# Side-chain changes in a minibinder for a bacterial dinitrogenase iron-molybdenum cofactor biosynthesis domain-containing protein

Target sequence: MKIAIPIAGGTLCQHFGHCEQFALLDVDEAGGRVGAMSLHIPPPHEPGVLPKWLAELGVGLVIAGGMGQRAQAIFSEHGVKVVVGAQGGTPQEIAKAYLGGKLTTGPNACDH

Starting binder, 76 residues: SRRRRQRLMERLVDEYAARFGGNFKRFLRFLRRRGYRFSSSDIYFLSDEFYLFMYLRRKRQQQQQQQQQQQQQQQQ

A model of the two together, with the target as the first chain:
């Protein structure tokens, strides 16, 4: 499975639609291992373009800091799952924390 | 809190974005004149919501037009 993480300056960009790059990481969910990482400059920011582009790259999951419900719905339409509320770190750190069940997320995904 | 700010911005887009026809600068100026204050992080979130709102409106309108065209073809 591929995980996509928006980055700026090598770490999580809080604004998935305004990041410098997306880090795409091959992960082994069963083994909890993070494999190869590739960096992709997103196409010009236009509504609906990023979910389609990431789906065409084979992305199954996006981990982001913030994402509104409209954007999450569009990702879902393309078969891309979304985890929101990631607070920071490198893409490898975030992916590893997610696979280990230790990724701390903010309330953007849930109301308490 | 971040959750409260994001929900507010989503509501402001729901309430006002359609008035500005895809012009985010005018939408933002309108909100500032009504007393809303936004950090740089807020502006990125608000911008994404504004343009996604407009995109989803156009997509829904296109789907409605396609359904009407299919109904007209079936009636011929």
């Amino acid at each position: 499975m591929k995980i996509a993480i928006p980055i700026a300056g090598g770490t999580l960009c809080q604004h998935f639609g305004h990041c410098e790059q997306f880090a795409l990481l091959d992960v082994d969910e069963a083994g909890g291992r993070v494999g190869a990482m590739s960096l992709h400059i997103p196409p010009p920011h236009e509504p609906g373009v990023l979910p389609k582009w990431l789906a065409e790259l084979g992305v199954g999951l996006v981990i982001a800091g913030g994402m509104g419900q409209r954007a999450q719905a569009i990702f879902s339409e393309h078969g891309v799952k979304v985890v929101v509320g990631a607070q920071g770190g490198t893409p490898q750190e975030i992916a590893k924390a997610y696979l280990g069940g230790k990724l701390t997320t903010g309330p953007n995904a849930c109301d308490h | 809190s971040r959750r409260r700010r994001q929900r507010l911005m989503e509501r402001l887009v729901d309430e006002y974005a359609a008035r500005f026809g895809g012009n985010f600068k005018r939408f933002l100026r309108f909100l500032r004149r009504r007393g809303y204050r936004f950090s740089s992080s807020d502006i990125y979130f608000l911008s994404d919501e504004f343009y996604l709102f407009m995109y989803l409106r156009r997509k829904r309108q296109q789907q409605q037009q396609q359904q009407q065209q299919q109904q007209q073809q079936q009636q011929q």

The target site combines loops carrying His15, His18, His45 and Pro47 with a helical stretch carrying Arg70, Ile74 and Glu77. The binder meets it mainly through helix 3, with further contacts from helix 1. All structures and binding effects described here are computed, not measured.

## Candidate 1: tyrosine 44 to serine

Binder Tyr44, in helix 3, packs against target His15 and His18. Swapping in serine is predicted to leave an about equally good binder, and the change is not kept. Ser44 only grazes His18. Elsewhere, binder Val13 gains contact with target Arg70, while binder Arg7 loses its salt bridge to target Asp111. The aromatic ring appears dispensable.

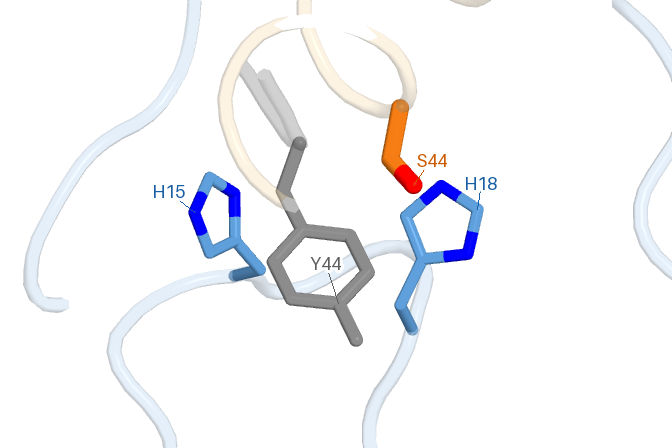
Tyrosine 44 to serine beside target His15 and His18, with the old side chain gray, the new one orange and target residues blue. The close-ups each come from a single predicted structure, whose polar contacts are dashed; the discussion ignores those that don't recur across predictions.

## Candidate 2: arginine 3 to alanine and glutamate 10 to aspartate

In helix 1, Arg3 forms a salt bridge with target Asp111, and Glu10 hydrogen-bonds to the backbone of target Gln69. Predicted binding with this pair holds roughly level, so the starting design stands. Ala3 and binder Arg7 make no bridge to Asp111, but Asp10 forms one with target Arg70. Either the gains offset the losses or Asp111 matters little.

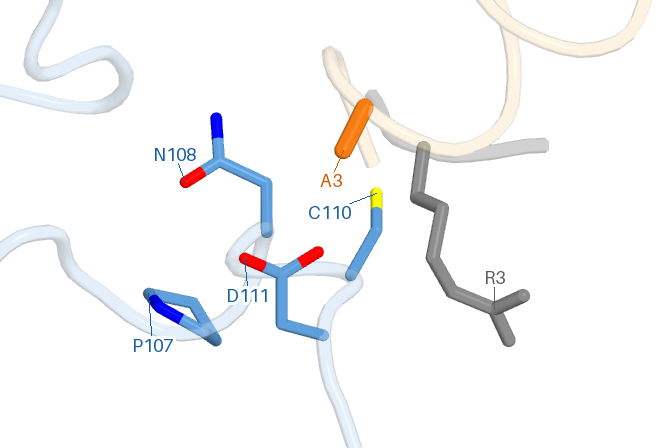
Arginine 3 to alanine, with target Pro107, Asn108, Cys110 and Asp111.

## Candidate 3: valine 13 to tyrosine

Val13, in helix 1, lies at the edge of contact with target Arg70. Applied to the best design so far, tyrosine is predicted to disfavor binding and is dropped. No reliable bound arrangement emerges, so crowding by the larger ring is only a possible explanation.

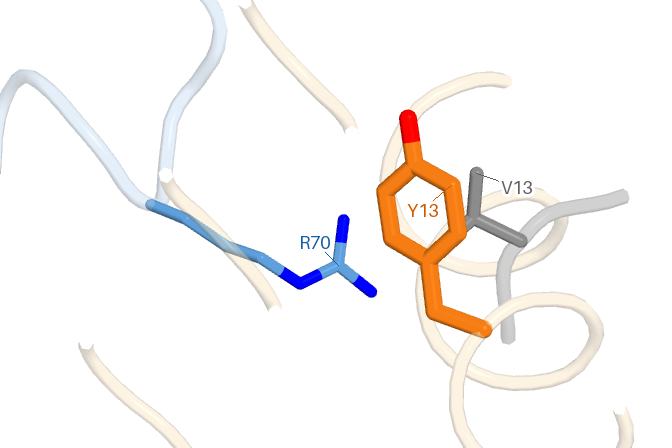
Valine 13 to tyrosine near target Arg70, overlaid on the earlier design's pose.

## Candidate 4: glutamate 49 to serine

Glu49, in helix 3, forms a salt bridge with target Arg70. Swapping in serine is expected to give a weaker binder, and glutamate stays. The variant cannot be placed on the target with confidence. Serine is short and neutral, so losing the charge pair is a plausible cause.

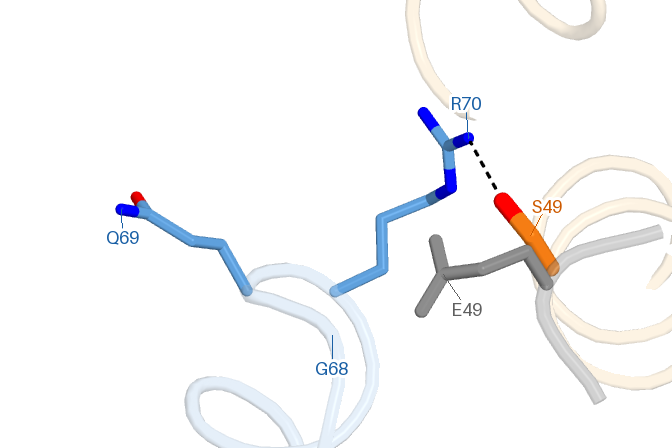
Glutamate 49 to serine, with target Gly68, Gln69 and Arg70.

## Candidate 5: glutamate 49 to glutamine and phenylalanine 53 to glutamine

Both helix 3 residues engage target Arg70, Glu49 by charge and Phe53 by packing. Modelled binding with the two glutamines worsens, and neither is retained. The bound position is again uncertain. Glutamine preserves glutamate's length without its charge, which fits a need for an acid at 49, although losing the Phe53 ring could also be responsible.

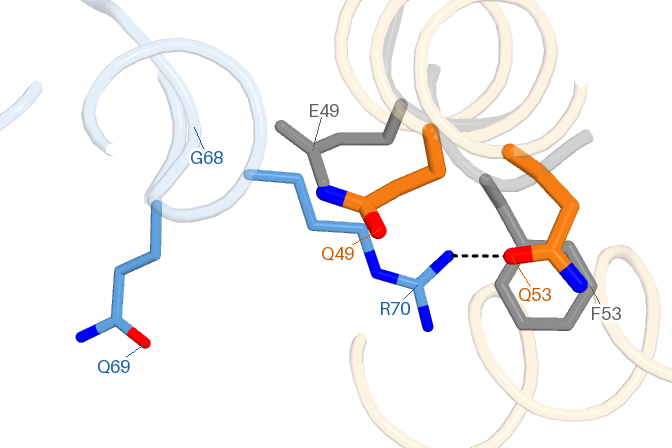
Glutamate 49 and phenylalanine 53 to glutamine, with target Gly68, Gln69 and Arg70.

## Candidate 6: serine 41 to aspartate and tyrosine 44 to leucine

In helix 3, Ser41 hydrogen-bonds to target His15, while Tyr44 rests against His15 and His18. Together, the changes are predicted to favor binding, and this candidate becomes the best design so far. Asp41 keeps the hydrogen bond and adds packing on His15, and Leu44 covers both histidines. A carboxylate is a good acceptor for a histidine NH, and leucine may fit the rings more neatly, but the two contributions cannot be separated.

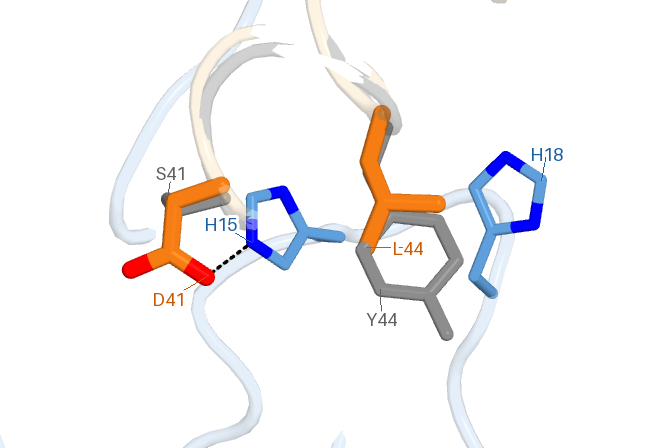
Serine 41 to aspartate and tyrosine 44 to leucine, with target His15 and His18.

## Candidate 7: lysine 59 to arginine

Lys59, farther along helix 3, only brushes target Glu77 in the best design so far. Swapping in arginine is predicted to make a stronger binder, and the change is carried forward. Arg59 forms a salt bridge with Glu77, and binder Tyr55 gains packing on target Ile74. Arginine's longer reach and broad guanidinium group probably engage the carboxylate more steadily.

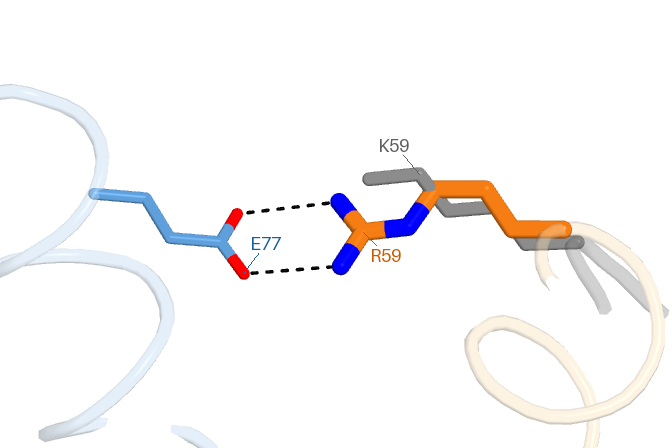
Lysine 59 to arginine, with target Glu77.

## Candidate 8: aspartate 41 to glutamate and leucine 56 to phenylalanine

Asp41 bonds to and packs on target His15, and Leu56, also in helix 3, lies against target Arg70 and Ile74. Computed binding with these changes worsens, and both are discarded. Phe56 keeps leucine's partners, but Glu41 scarcely meets His15, and binder Asp48 stops packing on target His18. The longer acid may overshoot, though the bulkier ring at 56 may share the cost.

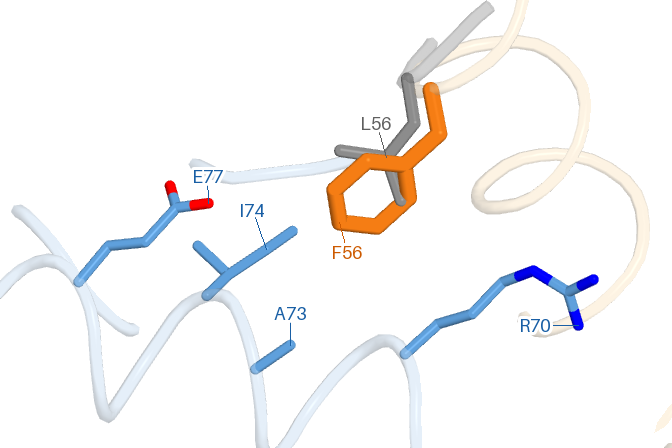
Leucine 56 to phenylalanine, with target Arg70, Ala73, Ile74 and Glu77.

## Candidate 9: arginine 2 to tyrosine and leucine 44 to alanine

Arg2, in helix 1, currently hydrogen-bonds to target Gln14, and Leu44 spans target His15 and His18. Applied to the best design so far, the pair is predicted to disfavor binding and is set aside. Tyr2 packs on His15, Ala44 retains only His18, and binder Asp41 loses its hydrogen bond to His15. Disturbance around His15 may explain the result, but since serine was tolerated at 44 earlier, alanine's small size cannot simply be blamed.

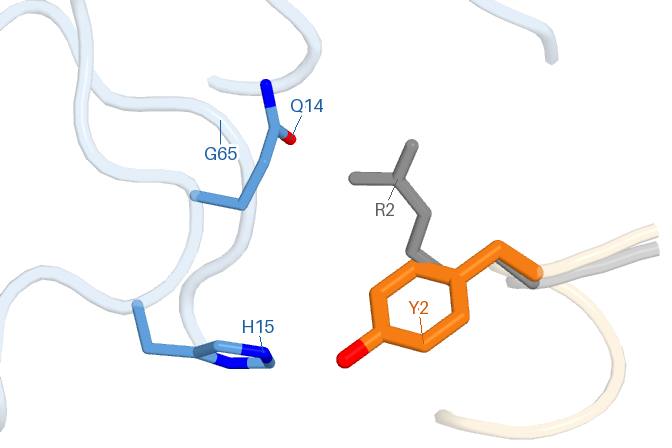
Arginine 2 to tyrosine, with target Gln14, His15 and Gly65.

## Candidate 10: aspartate 41 to lysine and aspartate 48 to alanine

These helix 3 acids face the target's histidines, with Asp41 hydrogen-bonding to His15 and Asp48 to His18 and His45. Swapping in lysine and alanine is expected to leave a much weaker binder, so both acids stay. Lys41 finds no stable partner, Ala48 only skims His15, and binder Leu44 loses its packing on His15. Neither new side chain accepts hydrogen bonds, which likely accounts for their combined cost.

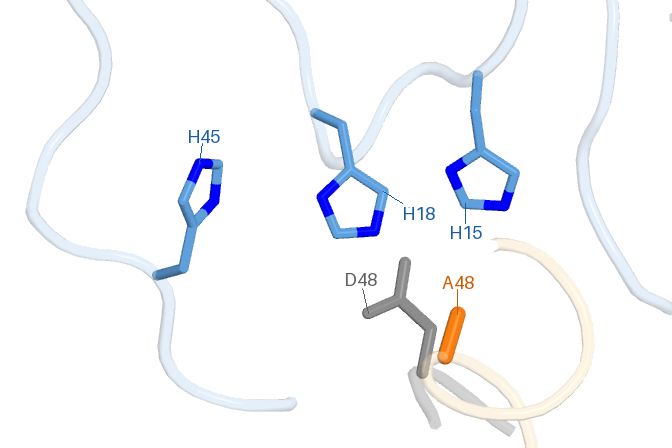
Aspartate 48 to alanine, with target His15, His18 and His45.

## Candidate 11: aspartate 48 to tyrosine

Here Asp48, which bridges target His18 and His45, changes alone. Predicted binding with tyrosine worsens sharply, and the change is rejected. Tyr48 packs on target Phe16, Gly17 and Pro47 and hydrogen-bonds to the Pro47 backbone. However, its bonds to the histidines are gone, as is the bond from binder Asp41 to target His15. The added packing apparently cannot replace a compact acid between the histidines.

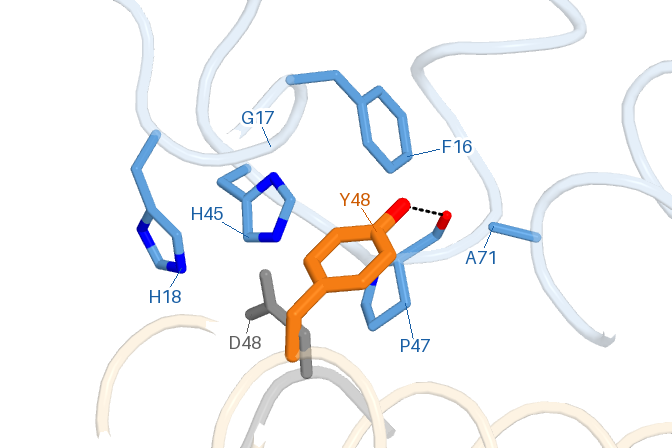
Aspartate 48 to tyrosine, with target Phe16, Gly17, His18, His45, Pro47 and Ala71.

## Candidate 12: tyrosine 55 to proline

Tyr55, within helix 3, packs against target Pro47, Gly48 and Ile74. Applied to the best design so far, proline is predicted to disfavor binding strongly and is not adopted. No dependable model of the complex results. Proline removes the aromatic surface and lacks the backbone NH that a helix needs, so it may distort the main binding helix as well.

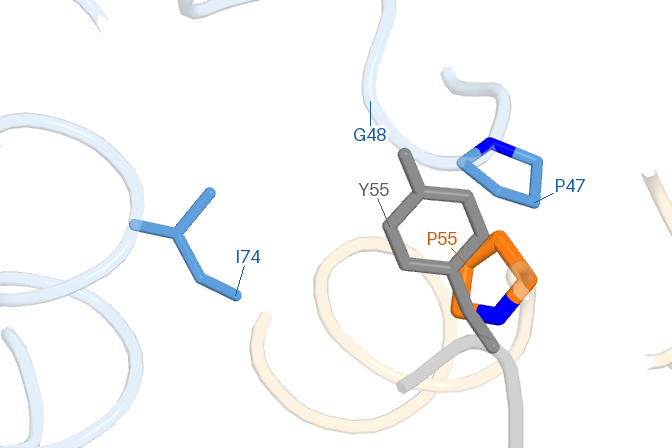
Tyrosine 55 to proline, with target Pro47, Gly48 and Ile74.

## Candidate 13: glutamine 69 to histidine

The binder's own Gln69, in the glutamine-rich end of helix 3, has no lasting contact with the target. Swapping in histidine is predicted to give about as good a binder, and it is not kept. His69 likewise engages nothing, as expected for a position away from the interface.

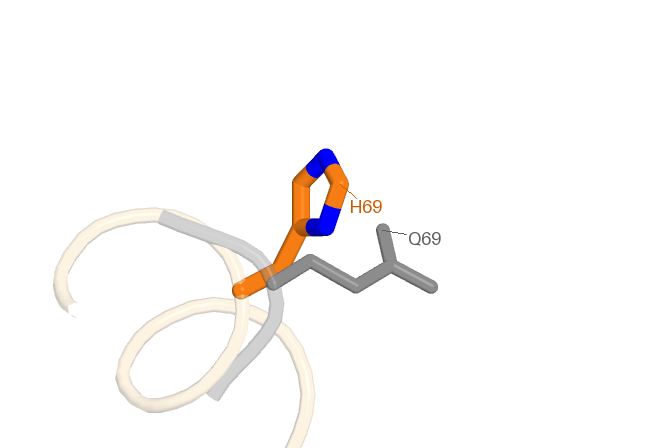
Glutamine 69 to histidine in the binder, with no target residue near enough to draw.

## Candidate 14: valine 13 to arginine

Val13 still makes only marginal contact with target Arg70. Modelled binding with arginine worsens greatly, and valine remains. The variant has no trustworthy placement on the target. Both large replacements at 13 fare poorly, suggesting limited room, and repulsion from Arg70 may add to the penalty here.

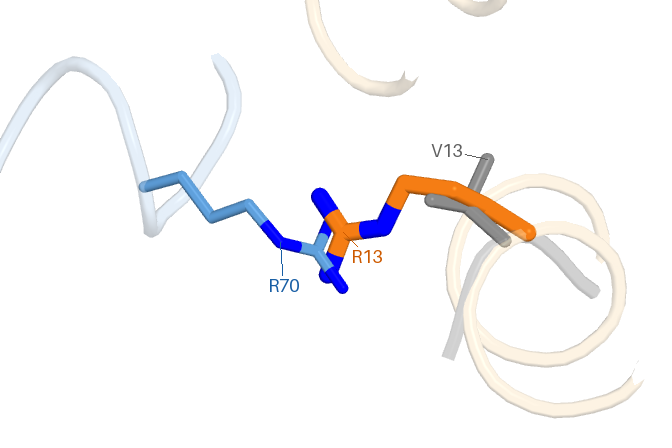
Valine 13 to arginine near target Arg70, overlaid on the earlier design's pose.

## Candidate 15: leucine 56 to glutamate

Leu56 presents a nonpolar surface to target Arg70 and Ile74. Applied to the best design so far, glutamate is predicted to disfavor binding and is dropped. Glu56 retains both contacts and adds a salt bridge to Arg70. Despite some gains elsewhere, binder Asp48 loses its bond to target His45, and binder Tyr55 leaves target Pro47. A charge beside Ile74 may be costly to bury and may shift the helix.

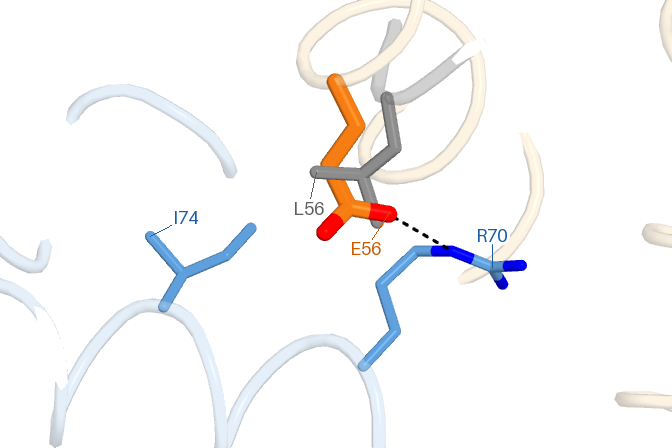
Leucine 56 to glutamate, with target Arg70 and Ile74.

## Candidate 16: glutamate 49 to aspartate

Glu49 remains paired with target Arg70. Swapping in aspartate is predicted to yield a stronger binder, and the change is kept. Asp49 preserves the salt bridge, and binder Glu10 gains a backbone hydrogen bond with Arg70. Unlike serine or glutamine, aspartate keeps the charge, and its shorter side chain may hold the pair in a better geometry.

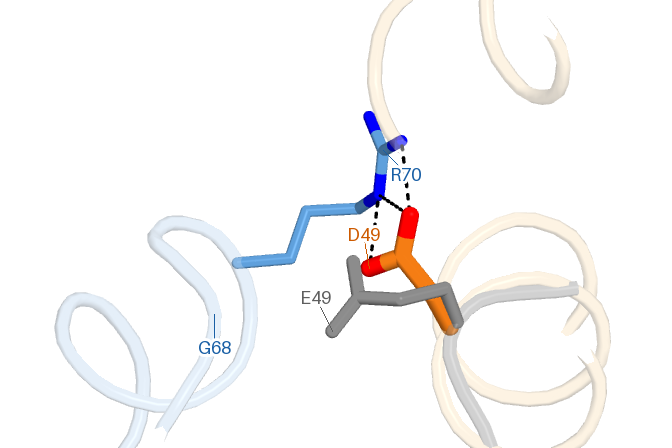
Glutamate 49 to aspartate, with target Gly68 and Arg70.

## The resulting design

Candidate 16 is the best overall, carrying Asp41, Leu44, Asp49 and Arg59. It is predicted to bind far better than the starting design, with a confidently modelled interface.

Final sequence: SRRRRQRLMERLVDEYAARFGGNFKRFLRFLRRRGYRFSSDDILFLSDDFYLFMYLRRRRQQQQQQQQQQQQQQQQ

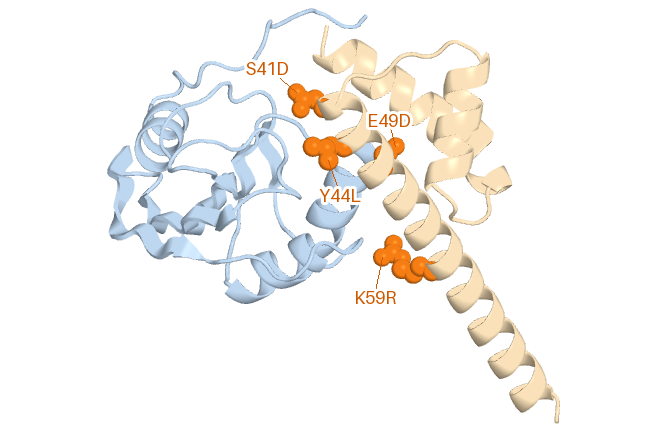
The final complex, with the target pale blue, the binder pale orange and side chains that differ from the start as orange spheres.

## What the target wants from a binder

The predictions favor an unbroken helix 3 with short acids at binder positions 41 and 48, facing target His15, His18 and His45. Leucine suits position 44 alongside Asp41, and a ring there appears unnecessary. Target Arg70 is best met by aspartate at 49, supported by binder Glu10 and Asp14, and target Glu77 by arginine at 59. Binder Leu52, Phe53, Tyr55 and Leu56 supply nonpolar packing across target Pro47, Arg70 and Ile74, although Leu52 is never varied and Phe53 never alone.

The predictions argue against large or positive residues at binder position 13, replacing the acid at 48 or 49 with a neutral residue, proline at 55 and glutamate at 56. New contacts seem to offer little when they come at the expense of the hydrogen bonds to the target's histidines.